A tryptophan beside a leucine on a short helix was the landmark of this site on the target, a UspA domain-containing protein from flowering plants (Mesangiospermae). The binder was a 65-residue miniprotein, two helices joined by a loop. Every structure and effect described here came from comparing computed predictions, and none was measured.

Target sequence: MAERRVGVAMDFSPSSKKALRWAVDNLLRKGDTLVLLHIRHHGREEAKNVLWSHTGSPLIPLEELMEPPVRQRYDMPEDPEVFDMLSTVSRQKELCVVVKMYWGDPREKVCDAVGELHLESLVMGSRGLGQIQRILLGSVTNYVLSNATCPVTVVKSK

Starting binder: PTIEEIVREELLKILIKIIKEKQKEQAILPNSIKDEIAQYYITKKLIDEAVKIFDEVMEEVRRNQ

The binder's first helix lay against that pair, target Trp52 and Leu51. Its second helix crossed a nonpolar patch around target Leu59, Pro61 and Val98 and made salt bridges to target Glu64 and Arg73. This was the first working design, and each variant was built on, and compared with, the working design of the moment.

## Variant 1: Tyr40Arg

Arginine replaced binder Tyr40, whose ring lay against target Pro58, Leu59, Ile60, Pro61 and Tyr74 and which hydrogen-bonded to Glu64. Carrying Tyr40Arg, the design was predicted to be a far weaker binder. No reliable pose emerged. Presumably a flexible, charged chain could not simply stand in for the ring in this arrangement.

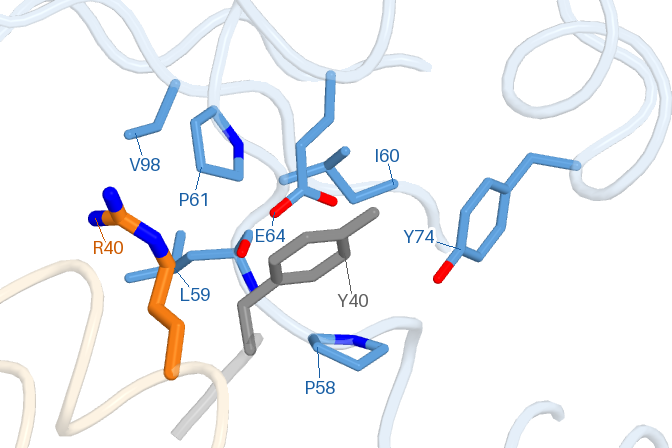
Tyr40Arg near target Pro58, Pro61 and Glu64, with the old side chain gray, the new one orange and target residues blue. Dashes in these pictures mark polar contacts in a single prediction; the description keeps to bonds found in a majority of the models.

## Variant 2: Glu9Asp and Lys13Leu

On the binder's first helix, Glu9 had no steady partner, while Lys13 rested on target Ala47 and Leu51. Once both substitutions were introduced, the modelled interaction persisted essentially unaltered. Asp9 stayed free and Leu13 met target Val50 and Leu51, so leucine probably just replaced the packing of the lysine's hydrocarbon stem. Neither change was kept.

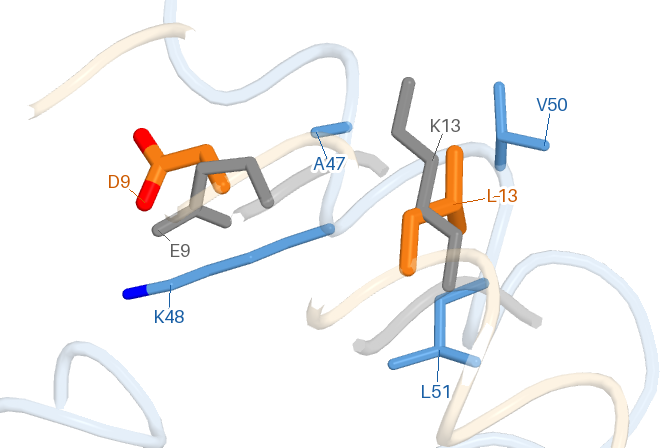
Lys13Leu and Glu9Asp, with target Ala47, Val50 and Leu51.

## Variant 3: Lys20His

Further along that helix, Lys20 leaned on target Trp52 and hydrogen-bonded to the backbone of Leu51. Against the working design, the Lys20His variant roughly tied on predicted affinity and was not adopted. The histidine only grazed target Thr55, suggesting that the lysine's contacts had been worth little.

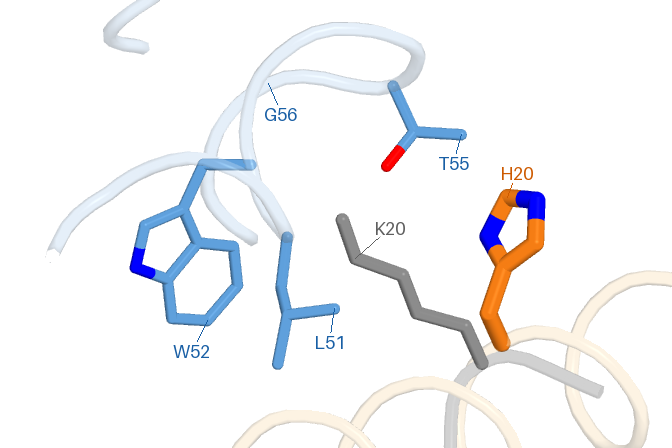
Lys20His beside target Leu51, Trp52 and Thr55.

## Variant 4: Lys20Phe, Ile33Glu and Tyr40Leu

Binder Lys20 and Tyr40 changed along with Ile33, which sat at the start of the second helix against target Glu3, Thr33 and Val98. Once these substitutions were made, the computed interaction was severely undermined. The binder could not be placed with confidence. A carboxylate against nonpolar surface and the loss of the tyrosine ring were both plausible causes, but could not be separated.

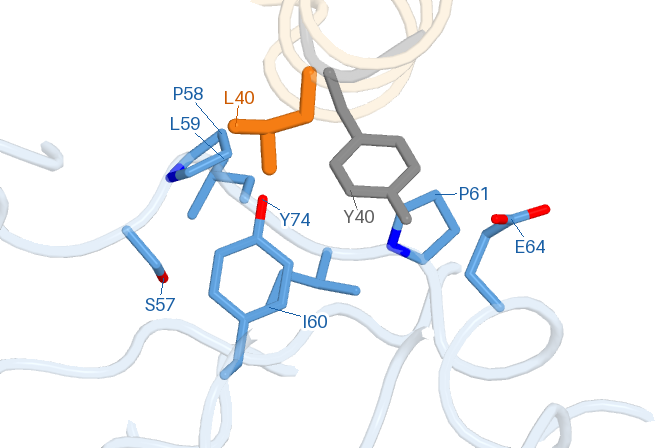
Tyr40Leu laid onto the earlier pose, near target Pro58, Leu59 and Pro61.

## Variant 5: Tyr40Lys and Asp48Asn

These substitutions replaced the ring beside target Pro61 and the aspartate that paired with target Arg73. When the binder took them on, its expected engagement was greatly impaired. There was no dependable pose to inspect, though giving up both ring packing and a salt bridge seemed a likely explanation.

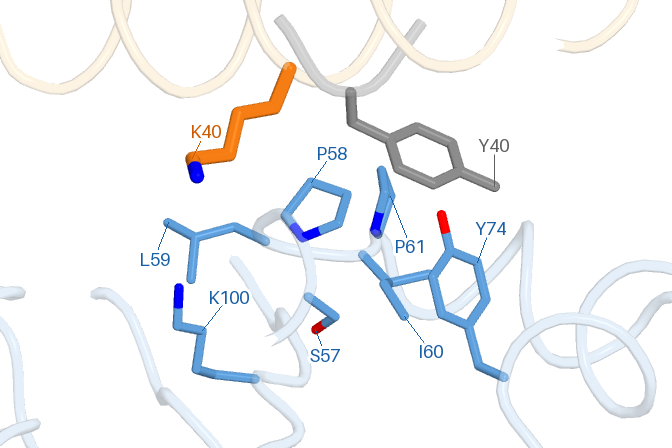
Tyr40Lys laid onto the earlier pose, near target Leu59, Pro61 and Tyr74.

## Variant 6: Lys20Ser, Tyr40Val and Lys44Tyr

Binder Lys44, one turn beyond Tyr40, formed a salt bridge with target Glu64, while Lys20 touched target Trp52. With all three replaced, the design was predicted to bind far more weakly, and it found no convincing pose. Removing both polar partners of Glu64, with only a small valine in the ring's place, may have unseated the second helix.

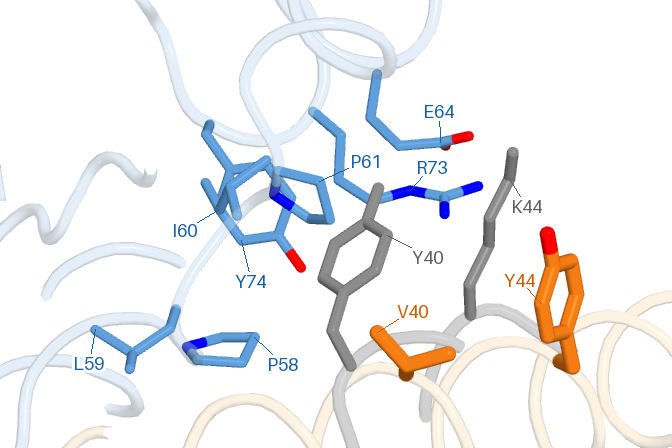
Tyr40Val and Lys44Tyr laid onto the earlier pose, near target Pro61, Glu64 and Arg73.

## Variant 7: Tyr40Arg and Lys44Gly

Both of the binder residues replaced here had bonded to target Glu64. Once the pair was introduced, the modelled interaction weakened. The binder shifted, with Arg40 lying on target Pro58 and Leu59 and pairing with Glu116, but close to the like charge of Lys100. Gly44 brushed target Trp52 and Pro58. Removing the lysine apparently helped accommodate the arginine, though not enough to match the working design.

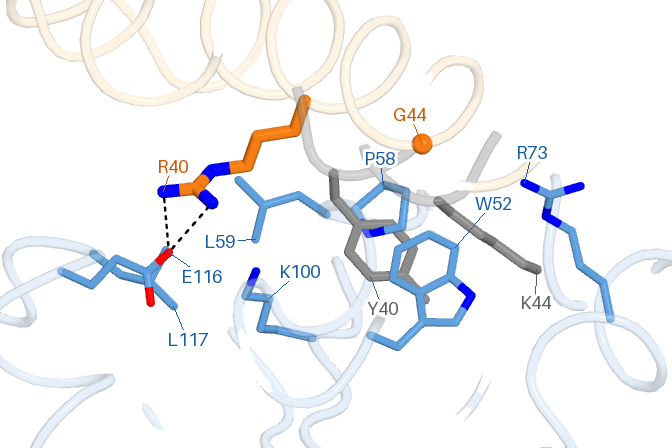
Tyr40Arg and Lys44Gly near target Pro58, Lys100 and Glu116, with the old binder laid onto the new pose.

## Variant 8: Glu36Asp and Tyr41Ile

On the second helix, Glu36 touched target Leu59, and Tyr41 lay against target Pro61 and Glu64. Against the working design, this variant lost heavily on predicted affinity. No trustworthy pose remained, perhaps because the shorter side chains could not reach those partners.

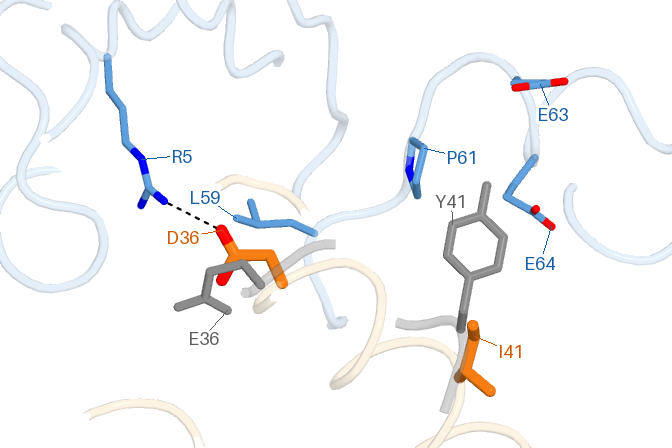
Glu36Asp and Tyr41Ile, with target Leu59, Pro61 and Glu64.

## Variant 9: Ile47Val

Binder Ile47, on the second helix against target Arg73, was shortened by one carbon. Once Ile47Val was made, the computed interaction was strengthened, and this became the working design. Val47 now met target Trp52. On the first helix, Leu12 gained target Val50, Ile19 gained Leu51, and Ile16 moved from Leu51 to His54. The smaller residue seemingly let both helices settle around the tryptophan's helix.

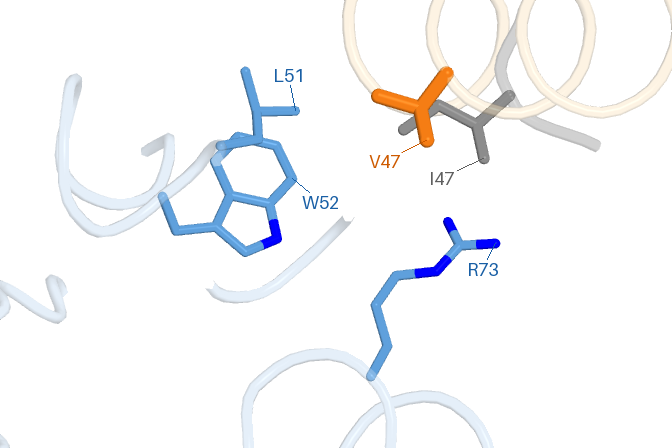
Ile47Val with target Leu51, Trp52 and Arg73.

## Variant 10: Tyr40Arg

In the Val47 background, binder Tyr40 still lay along target Pro58 to Pro61 and bonded to Glu64. When the binder took on Tyr40Arg here, its expected engagement was sharply impaired. The pose was again uncertain, so Val47 alone evidently did not make up for the missing ring.

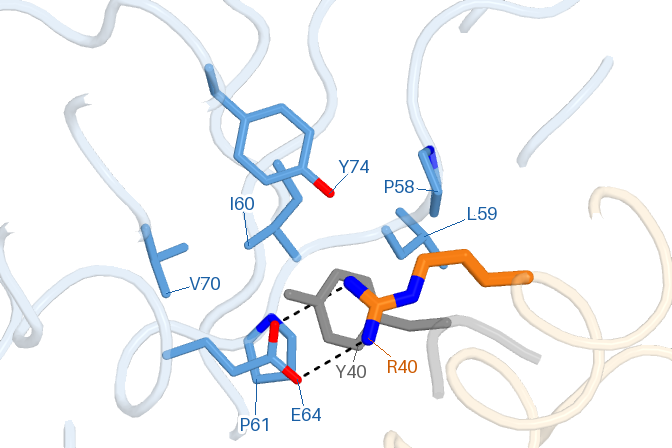
Tyr40Arg near target Pro61, Glu64 and Tyr74.

## Variant 11: Arg8Gln, Ile16Lys and Ser32Lys

Binder Ile16 rested on target His54, whereas Arg8 only skimmed target Ala47, and Ser32, in the loop, skimmed target Glu3 and Arg5. Carrying these substitutions, the design was predicted to be a much weaker binder. Gln8 and Lys32 remained marginal. Lys16 reached target Val50 and Leu51 and hydrogen-bonded to Ser53, but binder Leu15 and Ile19 came off Leu51. That lost packing may have outweighed the new bond.

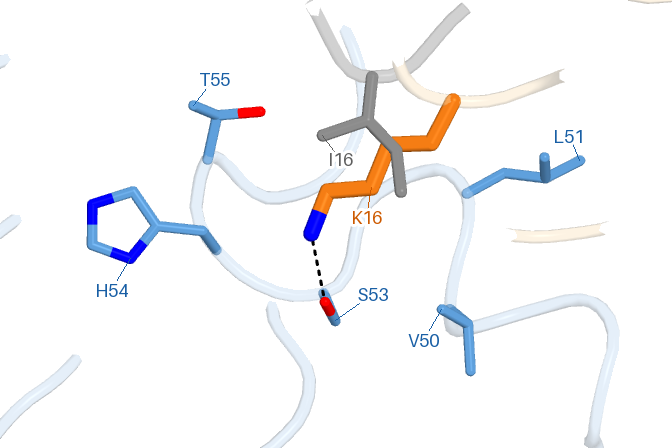
Ile16Lys among target Val50, Leu51, Ser53 and His54.

## Variant 12: Lys34Glu

This substitution reversed the charge of a second-helix residue with no lasting target contact. Once it was introduced, the modelled interaction weakened. Glu34 had no partner either, yet binder Ile19 and Gln23 lost target Thr55, and Ile16 slid from target His54 to Leu51. The local contacts did not explain this distant effect.

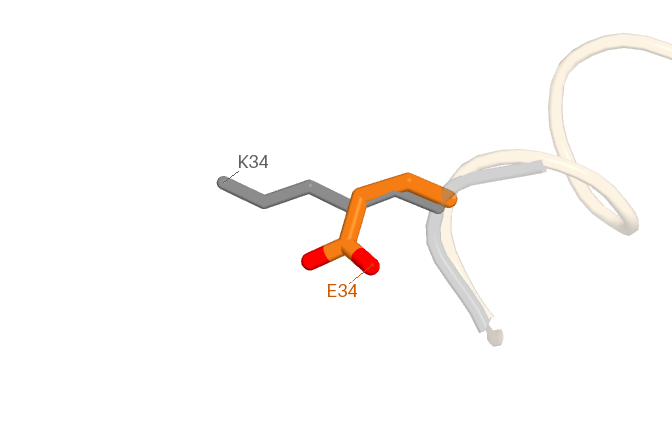
Lys34Glu, with no target residue near enough to draw.

## Variant 13: Leu12Phe and Ile16Leu

Binder Leu12 covered target Val50 and Leu51, a turn away from Ile16 on target His54. Against the working design, the variant lost badly on computed affinity. The pose moved, taking Phe12 to target Arg73 and Leu16 to Trp52, while binder Leu15 and Ile19 left Leu51. Both replacements were hydrophobic, so the trouble was probably one of shape.

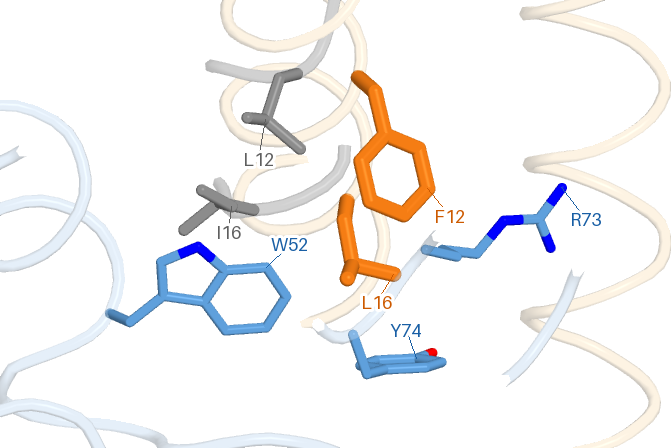
Leu12Phe and Ile16Leu near target Trp52, Arg73 and Tyr74, with the old binder laid onto the new pose.

## Variant 14: Ile16Lys and Lys20Glu

In the working design, Ile16 and Lys20 lay on target His54 and Thr55, respectively. Once both were replaced, the predicted interaction was undermined. Lys16 turned to target Leu51, and Glu20 scarcely reached His54. Binder Ile19 and Gln23 released target Thr55, and Tyr40 lost target Tyr74, suggesting that the loosening spread beyond the altered positions.

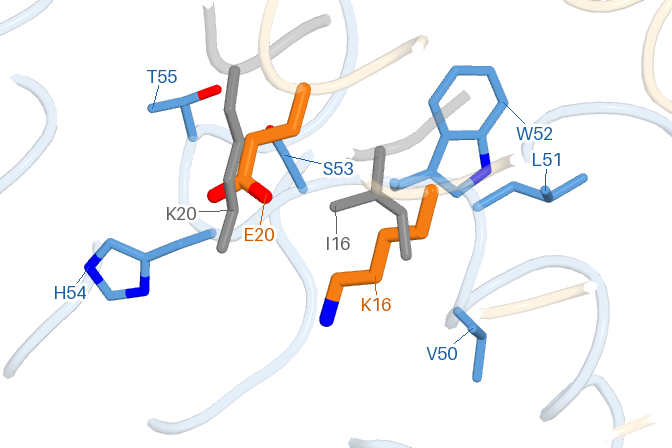
Ile16Lys and Lys20Glu beside target Leu51, His54 and Thr55.

## Variant 15: Leu15Phe and Ile33Val

Binder Leu15 touched target Leu51, and Ile33 nestled among target Glu3, Thr33, Cys96 and Val98, its backbone bonded to Glu3. When the binder took on both substitutions, its expected engagement was severely impaired. No clear pose resulted. Crowding at position 15 or an underfilled pocket at 33 could have been responsible.

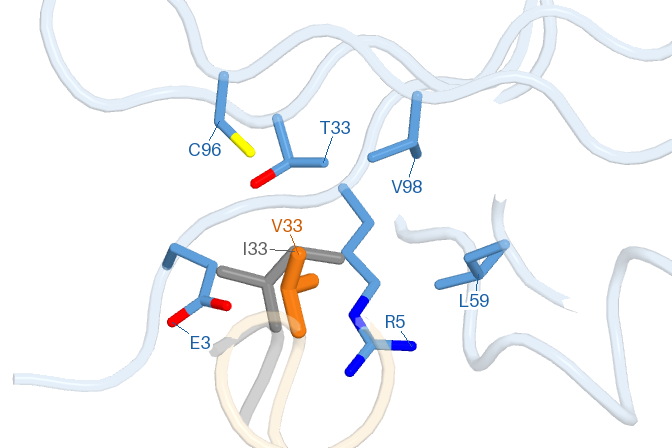
Ile33Val with target Glu3, Thr33, Cys96 and Val98.

## Variant 16: Tyr40Arg, Tyr41Arg and Lys44Gly

All three binder residues converged on target Glu64, the tyrosines through hydrogen bonds and the lysine through a salt bridge. Carrying these substitutions, the design was predicted to be a far stronger binder, and it became the working design.

Arg41 took over the salt bridge to Glu64. Arg40 lay along target Gly56 and Leu59 and hydrogen-bonded to the backbone of Thr55 and Gly56, a natural role for a guanidinium group. Gly44 lightly touched target Trp52, and binder Arg8 gained a bond to the backbone of target Glu45. Plausibly, glycine made room while Arg41 kept Glu64 paired, freeing Arg40 for a new job. Since Tyr40Arg alone had fared poorly and Tyr41Arg was never isolated, the credit belonged to the combination.

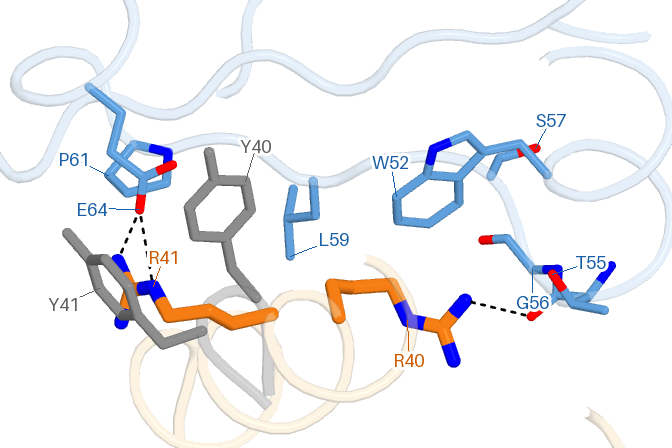
Tyr40Arg and Tyr41Arg with target Thr55, Gly56, Leu59 and Glu64.

## Variant 17: Lys52Glu

Binder Lys52, further down the second helix, had no regular contact with the target. Once Lys52Glu was introduced, the modelled interaction weakened greatly. Glu52 also stayed clear, but binder Ile19 and Gln23 lost target Thr55, while Leu15 regained target Leu51. A longer-range electrostatic effect was possible, though the contacts did not account for so large a loss.

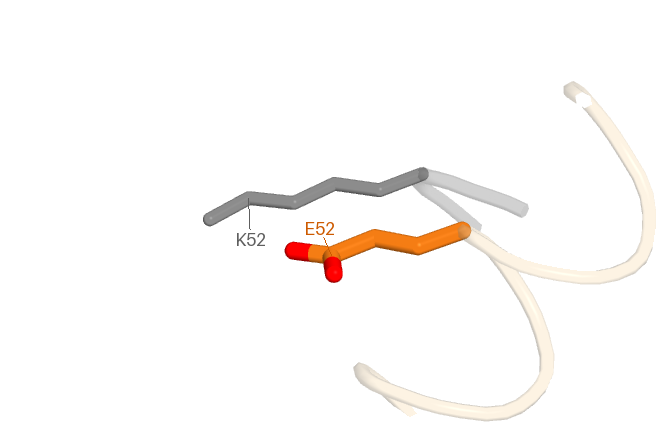
Lys52Glu, with no target residue within drawing distance.

## Variant 18: Ile16His, Lys20Ser and Gly44Ile

Binder Ile16 sat on target His54, Lys20 grazed target His54 and Thr55, and Gly44 just reached target Trp52. Against the working design, this variant lost by a wide margin on predicted affinity. Its placement was unresolved. Isoleucine may have filled the space that glycine had opened, although a polar residue at 16 was also suspect.

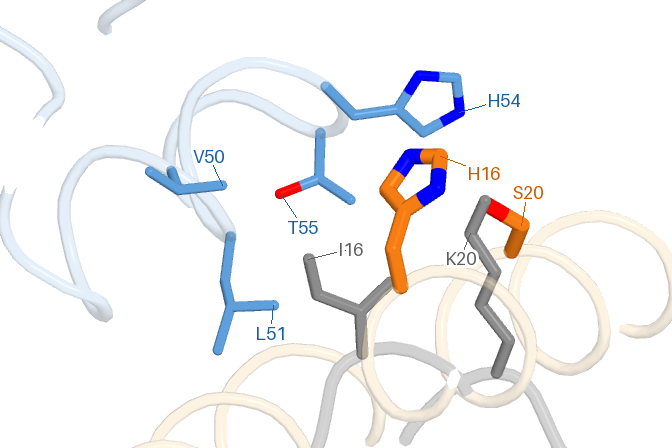
Ile16His and Lys20Ser near target Leu51, His54 and Thr55.

## Variant 19: Lys17Glu and Leu29Pro

Neither Lys17, on the binder's first helix, nor Leu29, in its loop, touched the target consistently. Once both substitutions were made, the computed interaction was strengthened, and the pair was kept. The new residues made no steady contacts that would explain the gain. Proline might have stiffened the loop, or glutamate might have stabilized the helix among its neighbouring lysines.

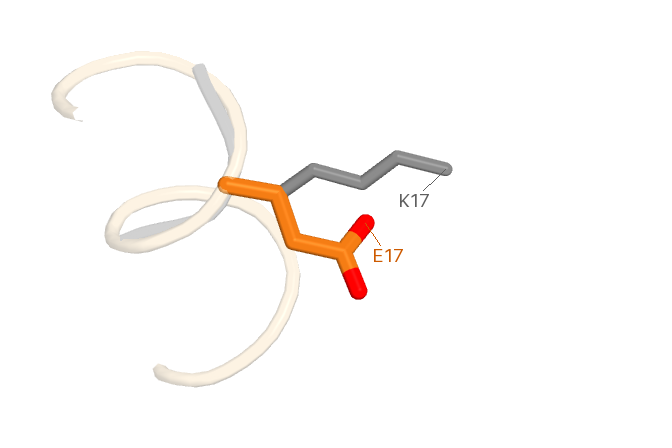
Lys17Glu, with no target residue close enough to show.

## The final design

The last variant was the best overall, with far better predicted binding than the start. It carried Lys17Glu, Leu29Pro, Tyr40Arg, Tyr41Arg, Lys44Gly and Ile47Val.

Final binder: PTIEEIVREELLKILIEIIKEKQKEQAIPPNSIKDEIAQRRITGKLVDEAVKIFDEVMEEVRRNQ

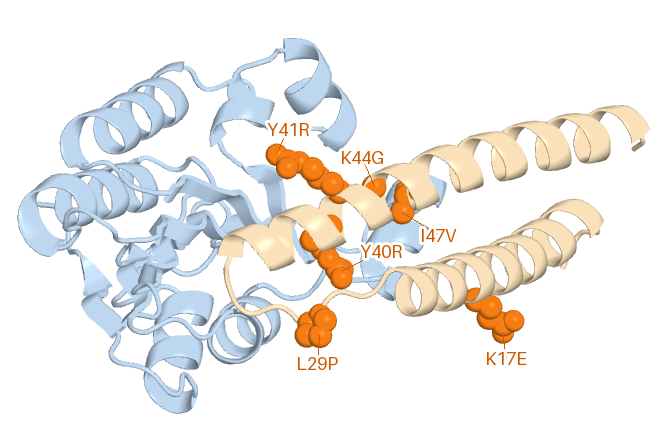
The whole final complex, with the target pale blue, the binder pale orange and side chains that differ from the start as orange spheres.

## What the target wanted

The predictions favored aliphatic side chains of modest size around the target's helix from Ala47 to Thr55, supplied by binder Leu12, Ile16, Ile19 and Val47. Binder Arg8 and Gln23 flanked these with hydrogen bonds to the target's backbone. On the second helix, Ile33 and Ile37 covered the patch around target Val98, while Glu36, Arg41 and Asp48 complemented the charges of target Arg5, Glu64 and Arg73, respectively.

At binder position 40, the predictions supported tyrosine in its original surroundings, but preferred arginine when Arg41 and Gly44 came with it in the Val47 background. They disfavored every other variant that replaced the tyrosine. They also disfavored variants with polar residues at 16, phenylalanine at 12 or 15, or a replacement for Ile33, although each of those was tested only alongside other changes. Binder positions 9, 13 and 20 tolerated some variation. Away from the interface, the predictions favored keeping lysine over glutamate at 34 and 52, yet accepted glutamate at 17 together with Pro29, so surface charge had to be judged position by position.